Designing a minibinder against a NIPSNAP domain-containing protein

The site on this target, a NIPSNAP domain-containing protein, mixes aromatic and aliphatic side chains with charged ones across helices and strands. A binder has to cover the greasy surfaces while giving any polar group it buries a partner in place of water.

Target sequence: MTIYELRVYTTVPGRMPALLARFENHTLKLFEKHGIEQVGFWTTLVGPNCGNELTYLLKWDSLADREKKFNAFSLDPAWLEAKGESERDGAINERVASSFLTPTQFSRLQ

Starting binder, 65 residues: MTEAEALAKYKSPSASFFEYPVDDDPDLYKVIYFYDQDSKTGDIIIVHVYKDGSVDVYTTSDAAA

Modelled complex:
């Protein structure tokens, strides 16, 4: 059963550039390494938390697939090094939210 | 912590919950997801239930990329 995971990060004010750099320079490559399918990444143009919000969507073959791949990513020494380096001057995110979604029959994404 | 203790802690009228069996692991028997609409953190609680009756508990915030 295909699952989409909507992830919404709210950064500590002023830390959005560090978050985006971490994704561009480390996270995206590590997602590819671990077979994590990336659907898209968005910043909020207008709305709550504009300037310190990253919204992105991942696709999983199942929740079990997510458990295996995301846990492996989370324990990867290369990821732990990148996270530690990026947070040397303090935490980047003040809130992380996830939702696990199934597509409706009318969705273009299935 | 046991599965019964995890259910007592996380199952509530305000919490949605979803579970699935694990058939391809020697020790892990099922996984349960909880989300409490009244939660202050907004975290999803993920419970790994093992065949020996023990559990491990994780949150979605634990693995922020």
């Amino acid at each position: 059963m295909t699952i989409y995971e909507l992830r919404v990060y709210t950064t500590v004010p002023g830390r959005m550039p560090a978050l985006l750099a971490r994704f561009e320079n480390h996270t995206l490559k590590l997602f590819e390494k671990h077979g994590i399918e990336q659907v898209g990444f968005w910043t909020t143009l207008v709305g709550p938390n504009c300037g310190n919000e990253l919204t992105y969507l991942l696709k999983w073959d199942s929740l079990a697939d997510r458990e295996k791949k995301f846990n492996a990513f989370s324990l990867d020494p290369a990821w732990l090094e990148a996270k530690g380096e990026s947070e040397r001057d303090g935490a980047i995110n003040e809130r992380v939210a996830s939702s696990f979604l199934t597509p409706t029959q009318f969705s273009r994404l299935q | 912590m046991t599965e019964a203790e995890a259910l007592a802690k996380y199952k509530s009228p305000s919490a949605s919950f979803f579970e699935y069996p694990v058939d391809d692991d020697p020790d892990l028997y099922k996984v349960i997801y909880f989300y409490d609409q009244d939660s202050k953190t907004g975290d999803i609680i993920i419970v790994h239930v093992y065949k020996d009756g023990s559990v491990d508990v994780y949150t979605t915030s634990d693995a922020a990329a």

All structures and binding changes here are computed predictions, not laboratory measurements. Each trial modifies the current lead, the best design so far, and is compared with it.

Problem: What do Y33Q and I46R, in the binder's second and third strands, do together?

Solution: The pair comes out behind in the prediction and is dropped. Tyr33 originally rests against target Leu63 and Phe100 and hydrogen-bonds to Glu67, while Ile46 grazes target Arg66 and Glu67. The variant cannot be placed reliably, so its contacts are unknown, and neither replacement can be blamed alone.

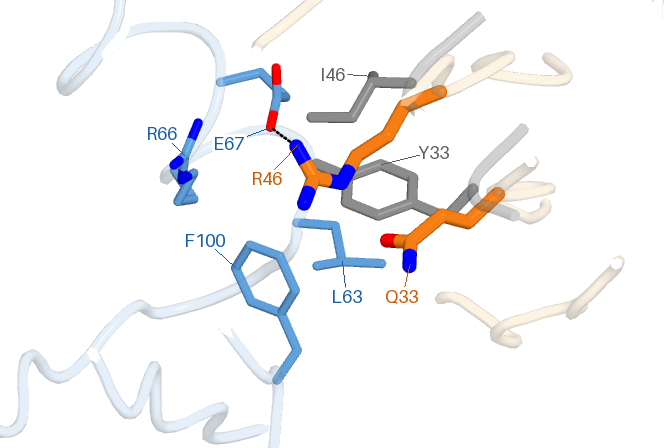
Y33Q and I46R near target Leu63, Arg66, Glu67 and Phe100, with old side chains gray, new ones orange and target residues blue. Here and below, any dashes link polar atoms that lie close in one sampled model; the discussion ignores those that don't recur across predictions.

Problem: How do the loop replacements K40D and A63M fare?

Solution: Predicted affinity is about the same, and the starting design stays. Asp40 brushes target Arg95, where Lys40 has no steady partner. Met63 keeps alanine's backbone hydrogen bond to target Arg7 and its contact with Phe70, and also reaches Asn71, without evident net benefit.

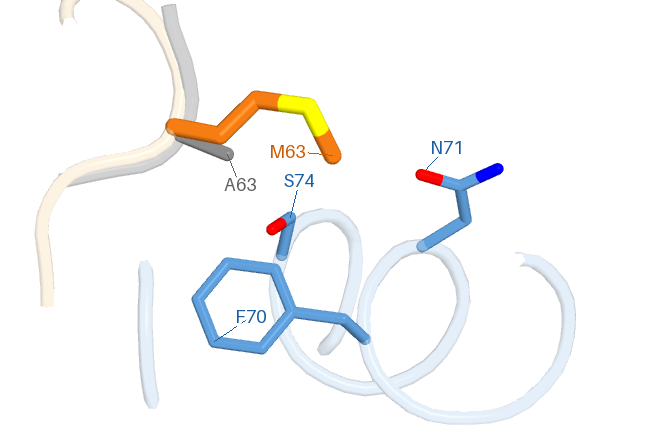
A63M beside target Phe70, Asn71 and Ser74.

Problem: Y20F removes a hydroxyl from the first strand. Does it matter?

Solution: It is expected to enhance affinity and joins the current lead. Phe20 keeps tyrosine's contacts with target Leu63 and Ala64 and adds Glu67. Binder Val31 and Tyr33 also settle against that glutamate, and binder Thr41 gains a backbone hydrogen bond to target Arg95. A plain ring probably sits more comfortably on this helical surface.

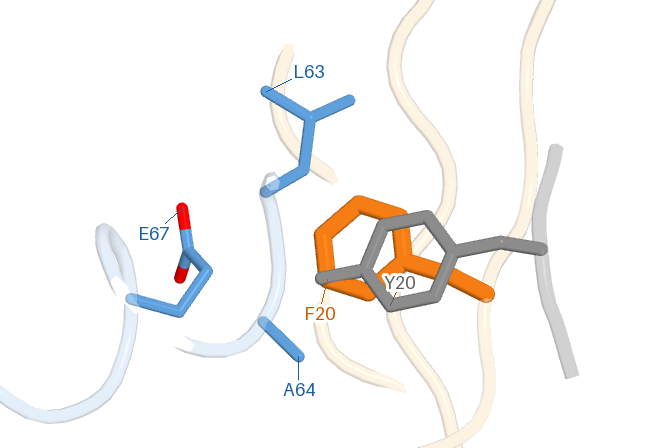
Y20F beside target Leu63, Ala64 and Glu67.

Problem: What happens when T41D puts a charge in a loop?

Solution: The modelled interaction is essentially unchanged, so Thr41 stays. Both residues hydrogen-bond to target Arg95 through their backbone, which may be why the side chain matters little.

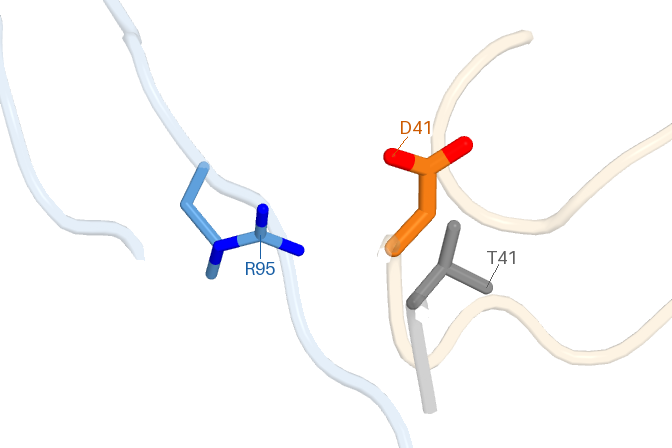
T41D beside target Arg95.

Problem: F18I trades a first-strand ring for a branched chain. What follows?

Solution: The variant outperforms in silico and becomes the current lead. Both side chains lie against target Leu63, so the contacts do not explain the gain.

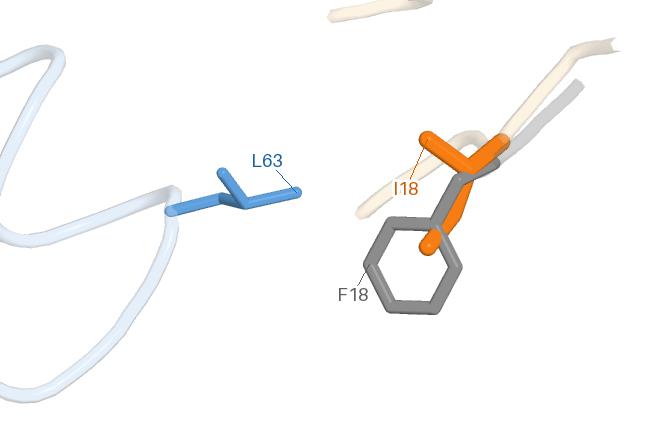
F18I beside target Leu63.

Problem: What comes of combining I46Y, in the third strand, with A63Q, in the C-terminal tail?

Solution: The modelled interaction gets stronger, and both are carried forward. Where Ile46 only skims the target, Tyr46 leans on its Arg66 and Phe100. Gln63 retains alanine's contacts with target Arg7 and Phe70 and adds a hydrogen bond to Arg66. Binder Thr60 gains contact with target Val96 and Ala97, and binder Ala64 with Val96. This trial alone cannot divide the credit.

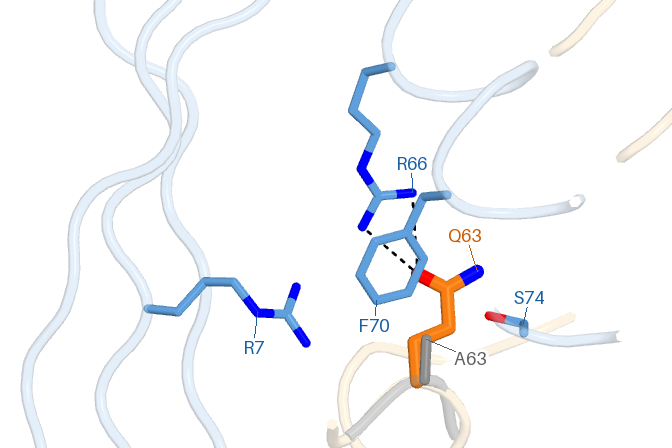
A63Q among target Arg7, Arg66, Phe70 and Ser74.

Problem: D24R reverses a loop charge. What is the effect?

Solution: It is expected to reduce affinity, and Asp24 stays. Aspartate forms a salt bridge with target Lys68, whereas arginine hardly meets that lysine. Exchanging attraction for like charges is the likely cost.

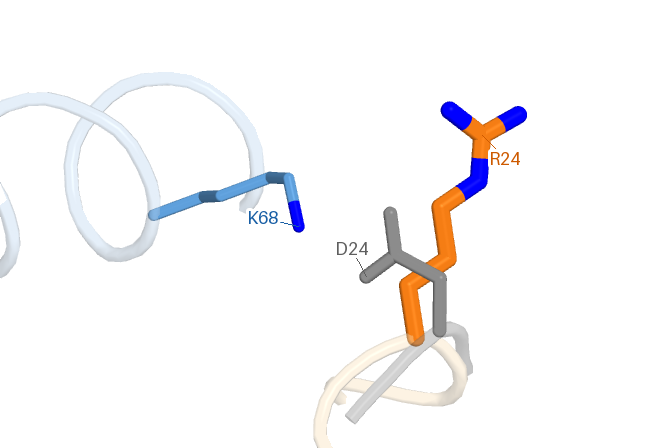
D24R beside target Lys68.

Problem: How does the second strand take Y33E?

Solution: The variant falls far behind in the prediction and is discarded. Tyr33 lies against target Leu63, Glu67 and Phe100 and hydrogen-bonds to Glu67, while Glu33 only grazes Leu63 and Phe100. Binder Phe20 and Val31 lose target Glu67, and Tyr46 loses Arg66, although new contacts form with target Val96 and Ser98. Removing the ring and bringing an acid near another acid probably both cost.

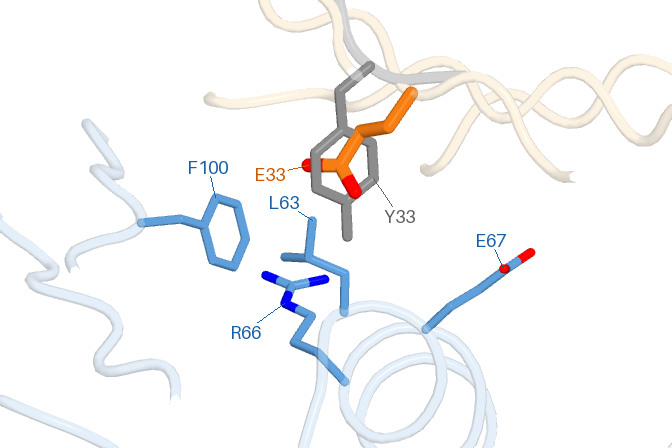
Y33E among target Leu63, Arg66, Glu67 and Phe100.

Problem: What does an aromatic ring in the tail, Q63F, do?

Solution: The prediction is about level, so Gln63 remains. Phe63 keeps the contacts with target Arg7 and Phe70. Target Arg66 loses its hydrogen bond from this position and its contact with binder Tyr46, while binder Asp43 gains a salt bridge to target Arg95. These changes may offset each other.

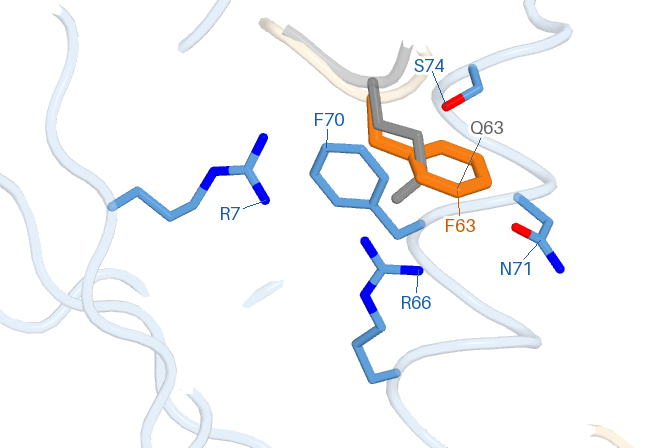
Q63F among target Arg7, Arg66, Phe70 and Asn71.

Problem: F20Q places an amide in the first strand. How does it compare?

Solution: It underperforms badly in silico and is not kept. Gln20 still meets target Leu63 and Ala64 but no longer Glu67, and binder Ile18 loses its hold on Leu63. A flexible polar chain seems a poor substitute for the broad nonpolar ring.

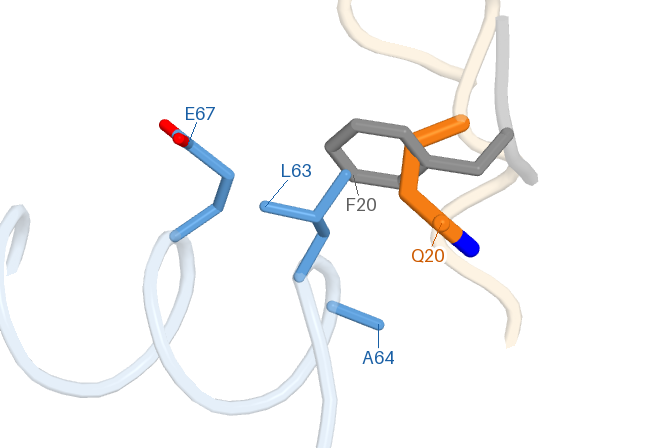
F20Q beside target Leu63, Ala64 and Glu67.

Problem: And if F20G removes that side chain altogether?

Solution: The modelled interaction gets much weaker, so Phe20 stays. Glycine has no lasting contact with the target, giving up Leu63, Ala64 and Glu67, and it may also loosen the strand. A new hydrogen bond from binder Tyr46 to target Arg66 does not compensate.

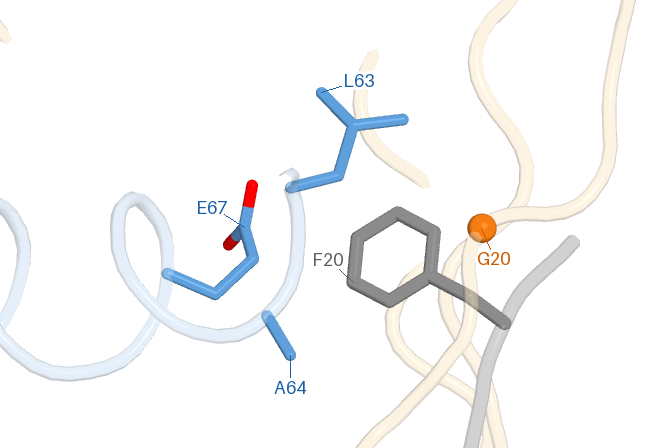
F20G beside target Leu63, Ala64 and Glu67.

Problem: T60I and A65V make the tail more hydrophobic. With what result?

Solution: The pair is expected to hurt greatly and is dropped. Thr60 lies along target Val96, Ala97 and Ser98, but Ile60 merely brushes Arg66 and Asn71, and binder Ala64 loses Val96. Val65 keeps alanine's backbone hydrogen bonds and its contacts with target Phe31, Phe73 and Trp79, while also pressing on Tyr9, Phe23, Thr27 and Phe70. The tail appears to shift off the target strand, though either replacement could be responsible.

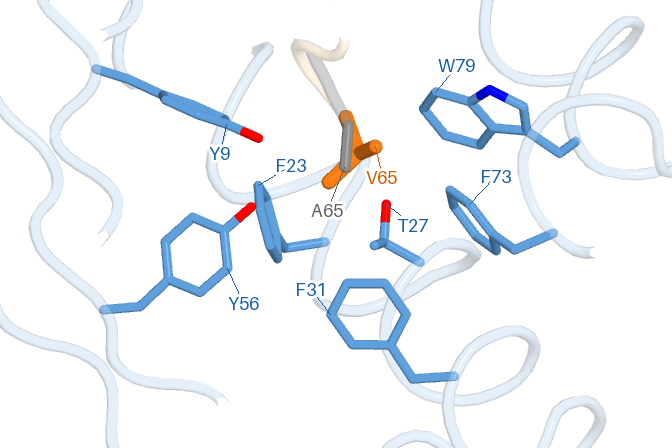
A65V among target Tyr9, Phe23, Phe31, Phe73 and Trp79.

Problem: What if Y46I restores the original strand residue while Q63E adds an acid to the tail?

Solution: This design comes out behind in the prediction and is set aside. Ile46 gives up tyrosine's close fit with target Arg66 and Phe100, and the tail loses contact with target Val96 and Ala97. Glu63 turns the hydrogen bond with target Arg66 into a salt bridge, but sits near the like charge of Glu67. Either replacement could contribute.

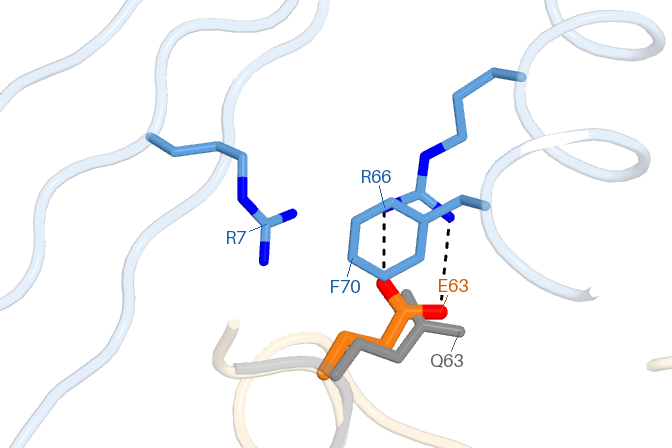
Q63E beside target Arg7, Arg66 and Phe70.

Problem: How does a loop proline, D24P, affect the design?

Solution: It is expected to reduce affinity sharply, and Asp24 is retained. The salt bridge to target Lys68 gives way to a glancing contact. Since arginine also loses that bridge at a smaller cost, proline may additionally distort the loop.

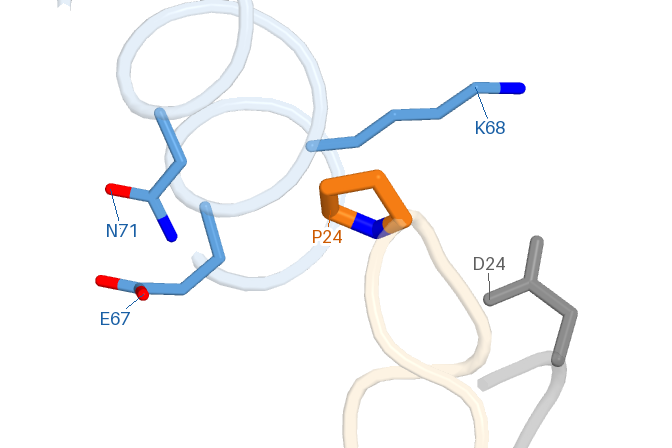
D24P near target Glu67, Lys68 and Asn71, with the old binder laid onto the new pose.

Problem: What do F20Y in the first strand and A65Q at the C-terminus do jointly?

Solution: They underperform by a wide margin in silico, and neither is kept. Tyr20 meets target Ser62 and Leu63 but loses Ala64 and Glu67, and binder Ile18 parts from Leu63. Gln65 leaves target Phe31, Phe73 and Trp79 for Val96, keeping backbone hydrogen bonds to Tyr9 and Arg22 but not Thr27. The aromatic pocket may not suit a long polar chain, but that effect is not isolated.

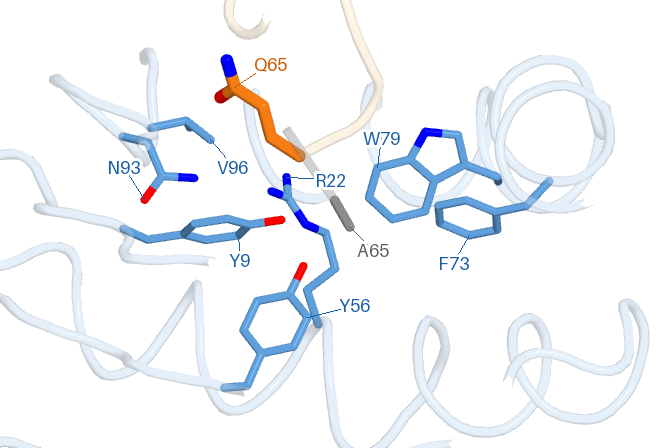
A65Q among target Tyr9, Arg22, Phe73, Trp79 and Val96.

Problem: What does F20Y do alone?

Solution: The modelled interaction gets far weaker, so Phe20 remains. Tyrosine keeps target Leu63 and Ala64 but loses Glu67, and binder Ile18 again loses Leu63. The hydroxyl alone is enough for a large predicted loss, so the previous trial says little about Gln65.

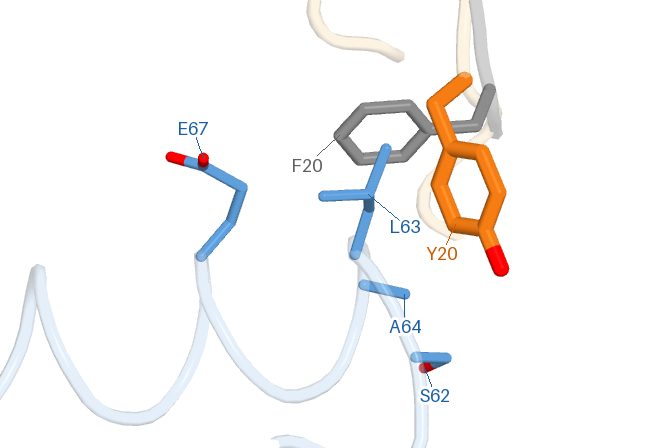
F20Y beside target Ser62, Leu63, Ala64 and Glu67.

Problem: How does Q63E fare by itself in the tail?

Solution: It is expected to hurt, and Gln63 stays. Glutamate keeps the contacts with target Arg7 and Phe70 and forms a salt bridge with Arg66, yet binder Tyr46 loses Arg66 and binder Ala64 loses target Val96. The bridge may not repay the cost of stripping water from a charge and disturbing its neighbours.

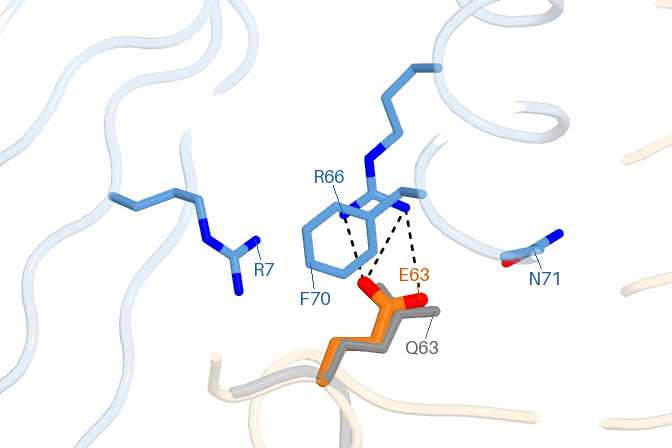
Q63E among target Arg7, Arg66, Phe70 and Asn71.

Problem: And Y46I by itself, in the third strand?

Solution: It comes out behind in the prediction, leaving the current lead unchanged. Ile46 loses target Phe100 and only skims Arg66 and Glu67. Binder Thr60 loses target Val96 and Ala97, and binder Ala64 loses Val96, although binder Ser61 gains a hydrogen bond to that valine's backbone. This suggests that Tyr46 both fills space and helps position the tail.

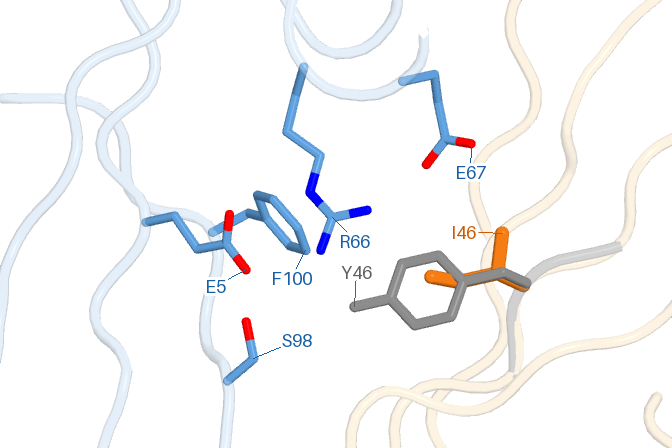
Y46I among target Glu5, Arg66, Glu67, Ser98 and Phe100.

The best design overall carries F18I, Y20F, I46Y and A63Q. It comes out far ahead of the start in the prediction, with a confidently modelled interface.

Final sequence: MTEAEALAKYKSPSASFIEFPVDDDPDLYKVIYFYDQDSKTGDIIYVHVYKDGSVDVYTTSDQAA

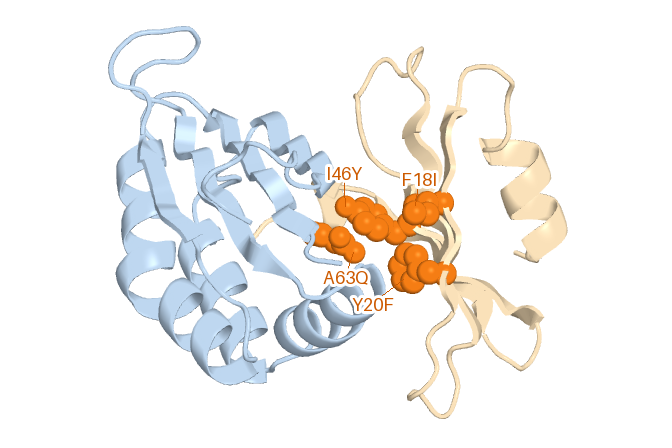
The final complex, with the target pale blue, the binder pale orange and side chains that differ from the start as orange spheres.

Against the target surface formed by Leu63, Ala64, Arg66, Glu67 and Phe100, the predictions favor large, mostly nonpolar side chains on the binder's strands: isoleucine at 18, phenylalanine at 20, and tyrosines at 33 and 46. Binder Val31, Ile44 and His48 support this patch but are untested. Nearby, the predictions favor aspartate at binder position 24, opposite target Lys68.

In the binder's tail, glutamine and phenylalanine do about equally well at 63. Thr60 lies along the target strand, and small Ala65 sits in the aromatic pocket with its backbone hydrogen-bonded, though neither is tested alone. The predictions disfavor a polar or absent side chain at 20, glutamate at 33 or 63, isoleucine at 46, and arginine or proline at 24. They also favor keeping the surrounding fit intact over adding a single salt bridge that disturbs it.